The target was the sulfur carrier protein ThiS from Helicobacter.

Target sequence, with residues cited without a prefix: MQVRLNGKNISTQTTTLLHLLQEYKIDTKSIAVAINLEVIKRDKWDTHSLKEGDTIECLTFLGGG

Starting antibody Fv, with heavy (H:) and light (L:) chains each numbered sequentially: VH: QVQLVQSGAEVKKPGSSVKVSCKTSGGDFDDFVINWVRQAPGQGPEWMGRVFPLFGTTNYAQKFQGRITITADKSTSTAYMELSSLTSEDTAIYYCARLYVRGRRRSLGYWGQGTLVTVSS VL: QSVLTQPPSASGTPGQRVTISCSGSSSNIGAYGVNWYQHLPGTAPKLLMSSNNYRASGVPARFSGSKSGTSASLAISGLRSEDEADYYCASLEARTLDWVFGGGTKLTVL

The two are predicted to dock like this:
């Protein structure tokens, strides 16, 4: 499927948010993630299904979270 | 009750910059996603960009890329939009608005009163 | 040039029903539906409808909305003189999540 991750179009075979973050080796310490403008709680990352055309933003806390 | 209060009207010369402020109250600023929309005379609204205030992450409309900067100051619960290299085509009312997300609904439910920016020589 | 297409004007007499159309594409209205705003000169825009047919808090029930494919409609029944305003449709553009707007419809109550 194709998604947009941090402003870049990418292709992935992963189906959950957590697996996508792992595939791209995203440092998940002190970040939040928004999909289509909705912040996805960390405890939902392993069960949140990705959809074709999702736009995913990794949000780092200001001031060093 | 959520409120967004914007800075006052400005008159600018071509080639200069303008910075409009948007002070928020009545909610948790960290939960706000502040969008900027302008409306020129005789035209429909035009989305310019947004900021996630807790994170400082921005998205900009491609038309304004390179001359727009949107920031947030958590200590004052205020967002800012700065537009550089102004021309007469930038004469418009500039609005800030808060994103609302619930389920499938995404909307701009709360708007500031607007800031008139006039660019004239 | 507006991304969404609206008629530039509409009119009706008090008590009538009027509709305002909005045309988009599969990448905006088709994907994210439509929102509607009422705009009175000198004031901030006011959200009327979100997600096609969800009426915003405080909006009278005589306002309703619908969507079919890539097109949407706002209906105002029991038209009143205070309904004279500009009306804008809006949607999100898929992938970029830019807000896109119609050019607006000026509603005149005769």
């Amino acid at each position: 499927m194709q998604v947009r991750l941090n402003g870049k179009n990418i292709s992935t075979q992963t189906t959950t948010l957590l697996h996508l973050l792992q595939e791209y080796k995203i440092d998940t310490k002190s970040i939040a993630v928004a999909i289509n403008l909705e912040v996805i709680k960390r405890d939902k990352w392993d069960t949140h299904s990705l959809k074709e055309g999702d736009t995913i933003e990794c949000l780092t806390f200001l001031g060093g979270g | 009750q959520v409120q967004l209060v914007q800075s006052g009207a400005e008159v600018k010369k071509p080639g200069s910059s303008v910075k409009v402020s948007c002070k928020t109250s009545g909610g948790d600023f960290d939960d706000f996603v502040i969008n900027w929309v302008r409306q020129a005379p005789g035209q429909g609204p035009e989305w310019m960009g947004r900021v996630f205030p807790l994170f400082g992450t921005t998205n900009y409309a491609q038309k304004f890329q390179g001359r727009i900067t949107i920031t947030a100051d958590k200590s004052t619960s205020t967002a800012y939009m700065e537009l550089s290299s102004l021309t007469s085509e930038d004469t418009a009312i500039y609005y800030c608005a808060r994103l609302y997300v619930r389920g499938r609904r995404r909307s701009l439910g709360y708007w500031g009163q607007g800031t008139l920016v006039t660019v004239s020589s | 040039q507006s991304v969404l297409t609206q008629p530039p004007s509409a009119s009706g007499t008090p008590g009538q029903r009027v509709t305002i159309s909005c045309s988009g594409s599969s990448s905006n209205i088709g994907a994210y539906g439509v929102n509607w705003y009422q705009h009175l000169p000198g004031t901030a825009p006011k959200l009327l409808m979100s997600s096609n047919n969800y009426r915003a808090s405080g909006v009278p029930a005589r306002f309703s909305g619908s969507k079919s494919g890539t097109s949407a409609s706002l209906a105002i029944s029991g038209l009143r003189s205070e309904d004279e305003a500009d009306y804008y449709c809006a949607s999100l553009e898929a992938r970029t999540l830019d807000w896109v707007f119609g050019g607006g419809t000026k509603l005149t109550v005769l």

All structures and binding outcomes described here were computed rather than measured.

## Trial 1: Positions in both CDR3 loops

With H:R102S/H:G103N/L:A94Y in place, the target was predicted to be engaged about as well as by the starting design, which remained the current lead. Neither CDR-H3 position made a steady contact before or after substitution. In CDR-L3, the larger L:Y94 reached target G53, which the alanine had not, while L:L92 lost its packing against target L37. Together these changes brought no net benefit.

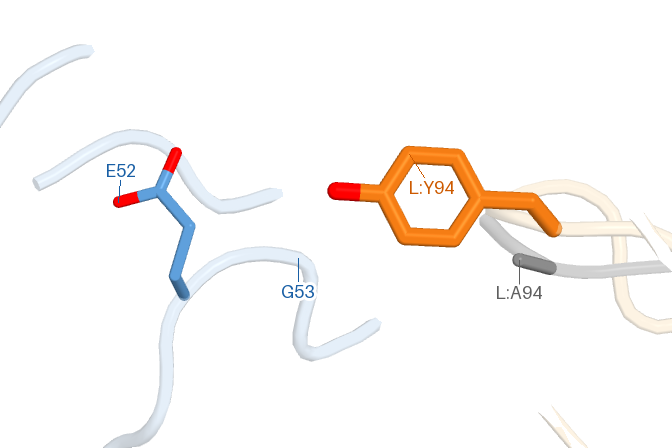
L:A94Y is shown near target E52 and G53, with the old side chain in gray, the new one in orange and target residues in blue. In every panel, a dashed line is a polar contact in that particular model; only those that persist from model to model count as bonds in the text.

## Trial 2: CDR-H2 and CDR-L3

The H:F55L/H:G56E/L:L97D variant was predicted to bind far less avidly than the current lead and was set aside. In the lead, H:F55 lay against target A32, L59, T60 and F61, L:L97 rested on N36, L37 and T55, and H:G56 had no steady partner. The variant could not be placed reliably on the target. Shrinking one hydrophobic side chain and making another charged could both be costly, but the individual effects could not be separated.

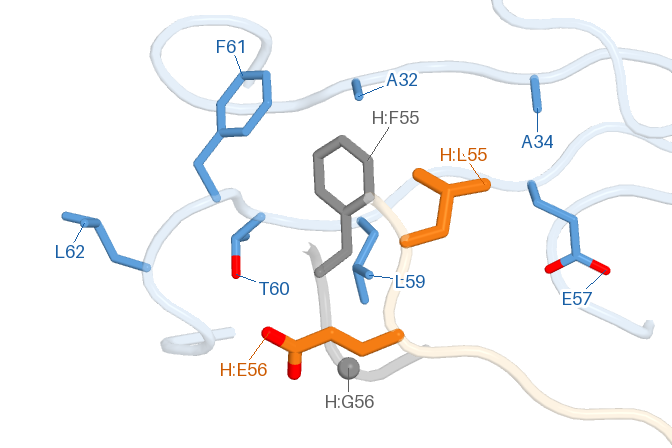
H:F55L and H:G56E are shown with target A32, A34, E57 and L59 through L62.

## Trial 3: Position H:102

H:R102S alone was expected to leave affinity for the target intact, and the lead was unchanged. Neither arginine nor serine made a steady target contact from this CDR-H3 position, which probably explains why a long, positively charged side chain could be given up so freely.

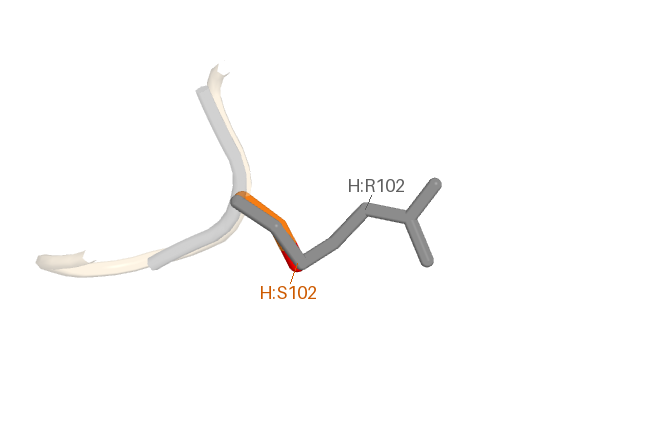
H:R102S is shown, with no target residue close enough to be drawn.

## Trial 4: Position L:94

With only L:A94Y in place, modelled binding was about as good as that of the current lead, and the substitution was not kept. Where the alanine had no steady partner, the tyrosine packed against target G53 and hydrogen-bonded to its backbone. An added contact need not add affinity, since a hydrogen bond to a surface loop may merely replace one with water.

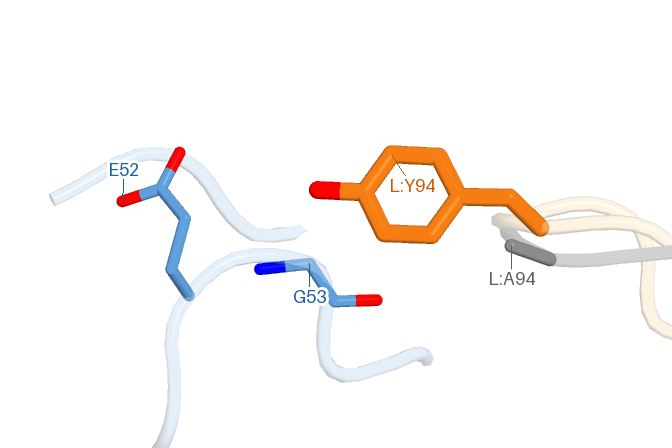
L:A94Y is shown beside target E52 and G53.

## Trial 5: Positions along CDR-H2

The H:R50V/H:F55L/H:N59R variant was predicted to bind less avidly than the current lead and was dropped. Before substitution, H:R50 packed against target L37, H:F55 covered the patch around L59, and H:N59 only grazed E57. An arginine near that glutamate might have formed a salt bridge, but no dependable model of the complex emerged. Shortening the side chains at H:50 and H:55 may have removed useful packing, although neither change was isolated.

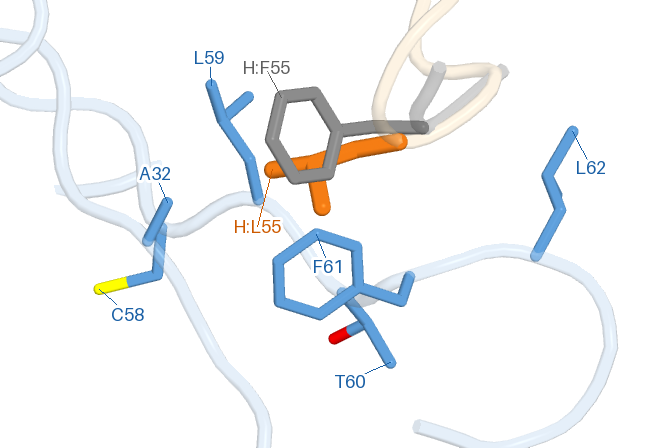
H:F55L is shown with target A32 and C58 through L62, with the variant laid onto the earlier design's pose.

## Trial 6: Position L:32

L:Y32D was expected to leave affinity essentially unchanged, so the lead stood. This CDR-L1 tyrosine had only brushed target N36, and the aspartate made no steady contact. The antibody adopted a different pose, so the similar outcome did not mean an identical interface, but the tyrosine appeared dispensable in this design.

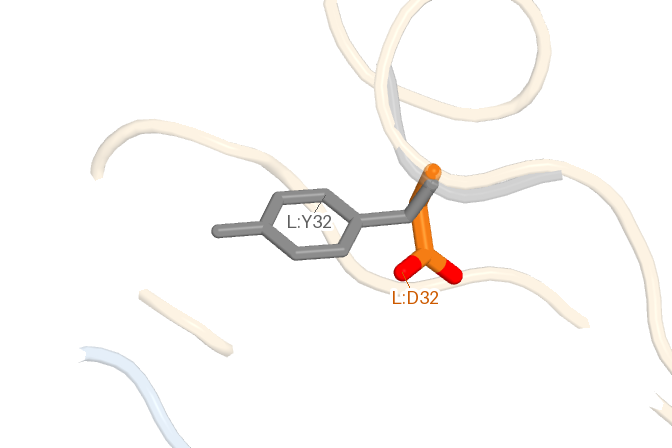
L:Y32D is shown with the old binder laid onto the new pose and no target residue close enough to be drawn.

## Trial 7: Position L:97

With L:L97G in place, the target was predicted to be engaged far worse than by the current lead, and the variant was discarded. The leucine had packed against N36, L37 and T55 in the target's loops. Glycine has no side chain to fill that space and also loosens the backbone, and the variant had no well-defined position on the target. This single substitution pointed to L:L97 as an anchor.

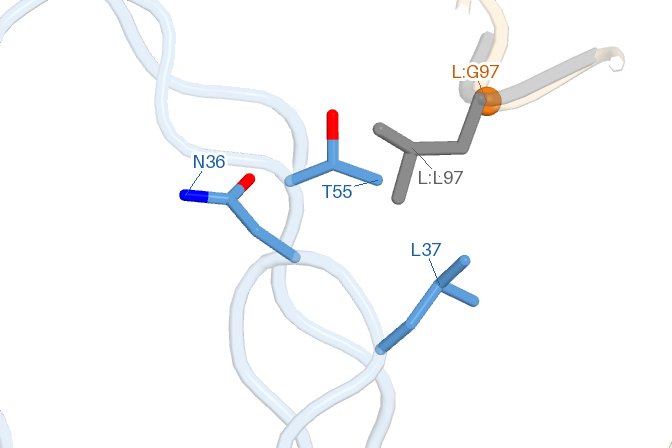
L:L97G is shown with target N36, L37 and T55, with the variant laid onto the earlier design's pose.

## Trial 8: Position L:97 again

The L:L97K variant was predicted to bind less avidly than the current lead and was not retained. Again the leucine's fit against target N36, L37 and T55 gave way to an uncertain pose. The setback was smaller than with glycine, perhaps because lysine retains a hydrocarbon stretch. Its unbranched shape and terminal charge nevertheless seemed poorly suited to the space beside L37.

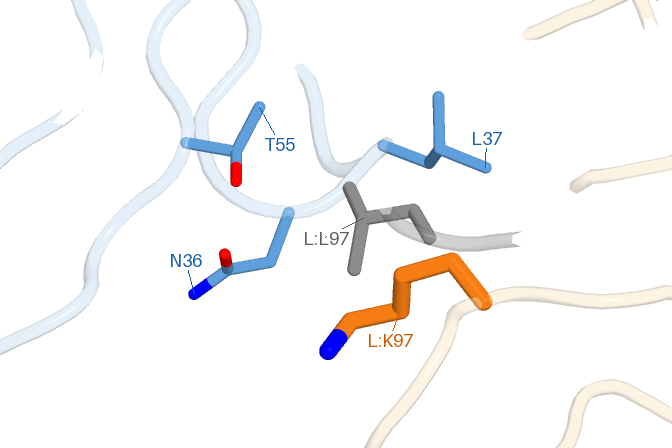
L:L97K is shown with target N36, L37 and T55.

## Trial 9: Position H:53

H:P53F was expected to raise affinity greatly, and this variant became the current lead. Neither proline nor phenylalanine made a steady target contact from this CDR-H2 position. The gains appeared elsewhere, as the adjacent H:F52 packed against target A34 and H:D31 against V39. Replacing a rigid proline with a bulky aromatic residue may have reshaped or supported the loop, presenting its neighbors more favorably. The effect thus seemed indirect, and the contacts alone did not explain its size.

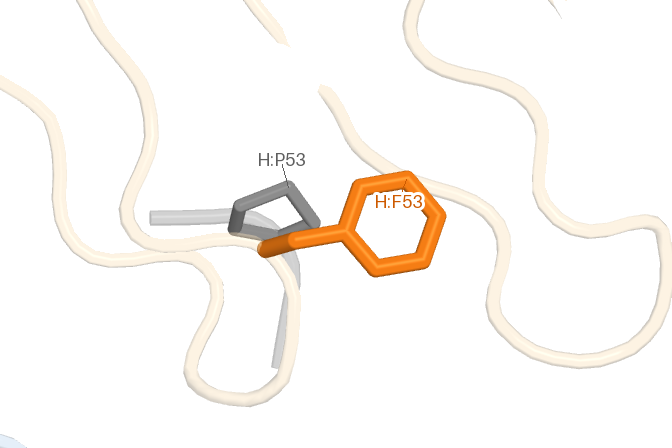
H:P53F is shown, with no target residue close enough to be drawn.

## Trial 10: Position H:106

With H:R106H in place, the target was predicted to be engaged better than by the current lead, and the substitution was carried forward alongside H:P53F. The CDR-H3 arginine had packed against target N36, hydrogen-bonded to its backbone and formed a salt bridge with E38. Histidine kept only the hydrogen bond.

Elsewhere, the backbone of H:G103 gained a hydrogen bond to E38, H:R104 gained one to the backbone of E52, and H:F52 reached L37, while L:L92 lost contact with L37. The more compact histidine may have let CDR-H3 settle against the target, more than repaying the lost salt bridge.

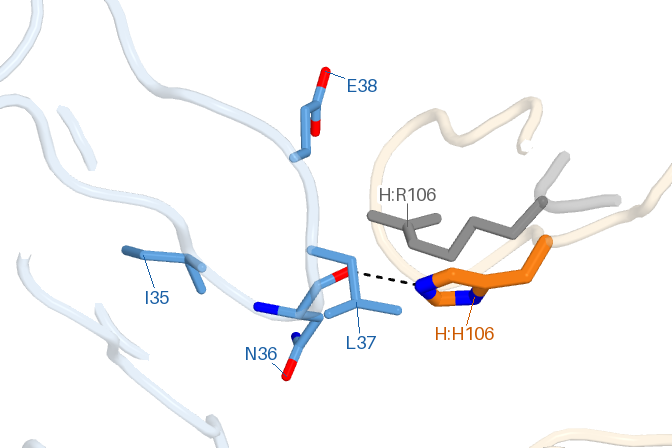
H:R106H is shown with target I35, N36, L37 and E38.

## Trial 11: Positions H:55, L:32 and L:97

The H:F55L/L:Y32W/L:L97F variant was predicted to bind less avidly than the current lead and was rejected. H:L55 kept the phenylalanine's contacts with target A32, L59 and F61 and added I31 and T60. L:W32 packed against N36 in place of the hydrogen bond that the tyrosine made in this lead, while L:F97 had the same partners as the leucine.

New contacts also included a salt bridge from H:D28 to K41, but H:F52 left A34 and H:N59 lost a hydrogen bond to E57. Touching more of the target evidently did not ensure a better fit, though no single substitution could be blamed.

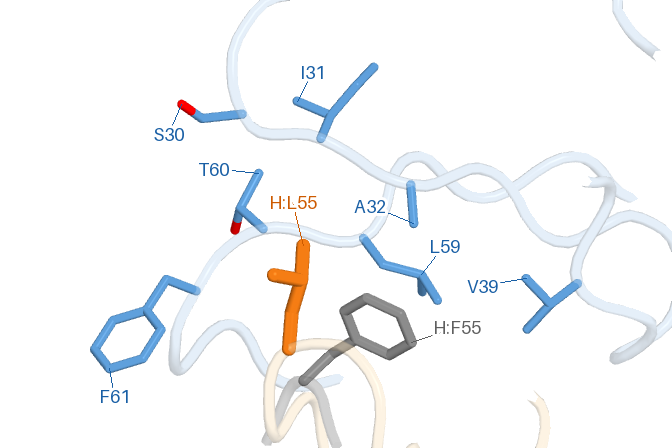
H:F55L is shown with target S30, I31, A32, V39, L59, T60 and F61.

## Trial 12: Position H:55

H:F55T was expected to lower affinity sharply, leaving the lead in place. Threonine still touched target L59 and F61, and its backbone hydrogen-bonded to that of L62, but it no longer reached A32. H:F52 also lost A34, and new contacts from H:L54 to F61 and L:R95 to R4 did not compensate. A small polar side chain probably could not cover the hydrophobic face of these target strands as the aromatic ring had.

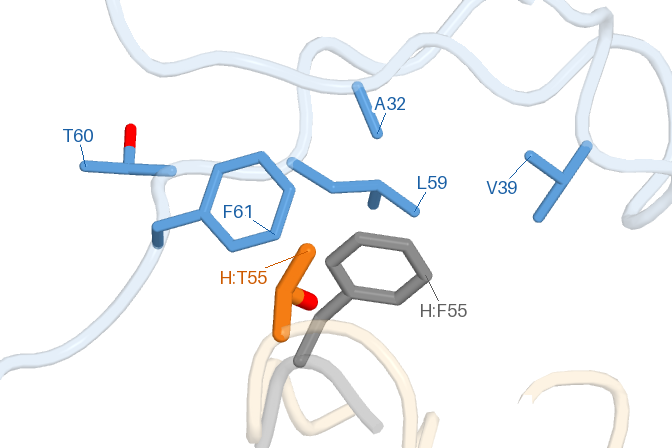
H:F55T is shown with target A32, V39, L59, T60 and F61.

## Trial 13: Position H:101

With H:V101T in place, modelled binding was weaker than that of the current lead, so valine was retained. Both side chains packed against target E38 from CDR-H3, and the variant even added a contact between H:H106 and L37. The contacts therefore did not explain the decline. Threonine resembles valine in shape but replaces a methyl group with a hydroxyl, which may have been partly buried without a hydrogen-bonding partner.

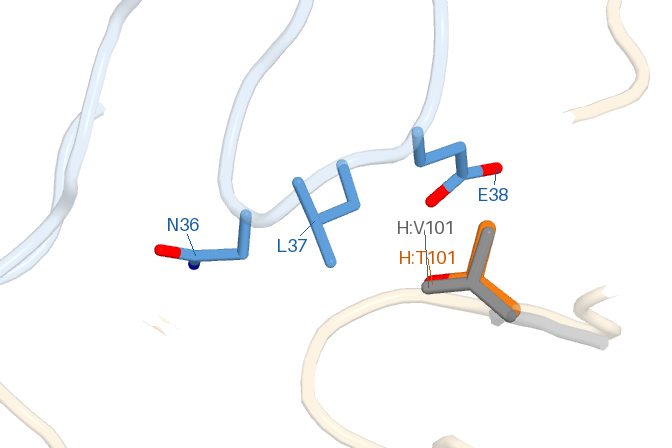
H:V101T is shown with target N36, L37 and E38.

## Trial 14: CDR-H2 and CDR-H3

The H:R50Y/H:T57S/H:G103N variant was predicted to bind more avidly than the current lead and replaced it. H:Y50 packed against target L37 as the arginine had, now offering an uncharged aromatic surface to that leucine. H:S57 traded the threonine's packing on L59 for a hydrogen bond to E57, and H:N103 preserved the glycine's backbone hydrogen bond to E38.

The pose shifted, bringing H:V33 onto L37, H:L54 onto A32 and H:F55 onto target V33. Meanwhile H:F52 left L59, H:F55 left F61, and H:N59 lost its hydrogen bond to E57. Better enclosure of L37 was a plausible reason for the gain, but the credit belonged to the substitutions as a group.

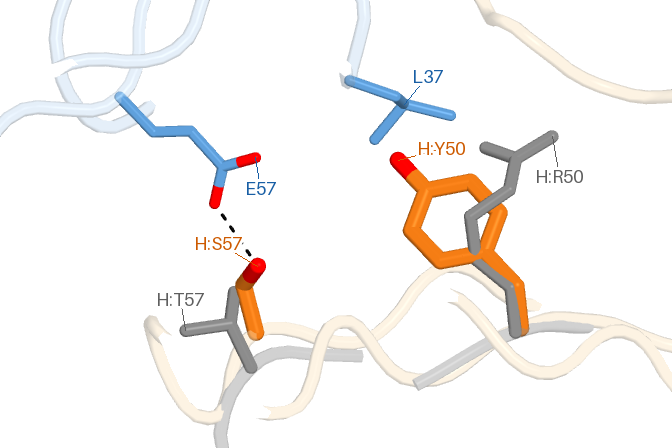
H:T57S and H:R50Y are shown with target L37 and E57, with the old binder laid onto the new pose.

## Trial 15: Position H:102 revisited

H:R102S was again expected to leave affinity intact and was not adopted. In this background, arginine and serine each made only glancing contact with target E38. The contacts of H:F52 with V39 and H:L54 with A32 disappeared, as did a salt bridge between H:R104 and D54, suggesting that these were not individually essential.

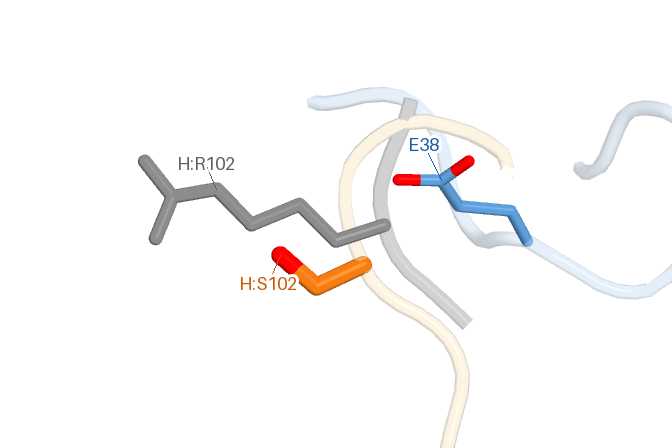
H:R102S is shown beside target E38.

## The final design and the target's preferences

The best design came from trial 14 and carried H:R50Y/H:P53F/H:T57S/H:G103N/H:R106H with an unchanged light chain. It was predicted to bind far better than the starting antibody, with a confidently modelled interface.

Final sequence: VH: QVQLVQSGAEVKKPGSSVKVSCKTSGGDFDDFVINWVRQAPGQGPEWMGYVFFLFGSTNYAQKFQGRITITADKSTSTAYMELSSLTSEDTAIYYCARLYVRNRRHSLGYWGQGTLVTVSS VL: QSVLTQPPSASGTPGQRVTISCSGSSSNIGAYGVNWYQHLPGTAPKLLMSSNNYRASGVPARFSGSKSGTSASLAISGLRSEDEADYYCASLEARTLDWVFGGGTKLTVL

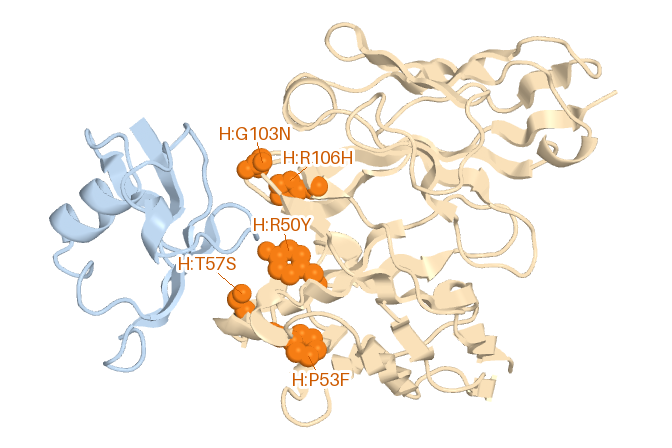
The whole final complex is shown with the target in pale blue, the binder in pale orange and the side chains that differ from the start as orange spheres.

The predictions favored hydrophobic packing at two neighboring sites. Target L37 was surrounded by H:V33, H:Y50, H:F52, H:L99 and L:L97, with leucine preferred at L:97. The strands spanning A32 to A34 and E57 to L59 were covered by H:F55, where a large aromatic side chain fared best. Phenylalanine at H:53 helped, apparently without touching the target.

Around this core, the favored design used compact polar side chains, with H:H106 hydrogen-bonded to the backbone of N36 and H:S57 to E57. Target E38 was met by the nonpolar H:V101 and the backbones of H:N103 and H:R104, and did not need a salt bridge from H:106. Positions H:102, L:32 and L:94 tolerated the single substitutions tried there but gained nothing from them.

The predictions argued against removing or charging the side chain at L:97, placing a small polar residue at H:55, and introducing a hydroxyl at H:101. They favored preserving the hydrophobic anchors over simply adding contacts.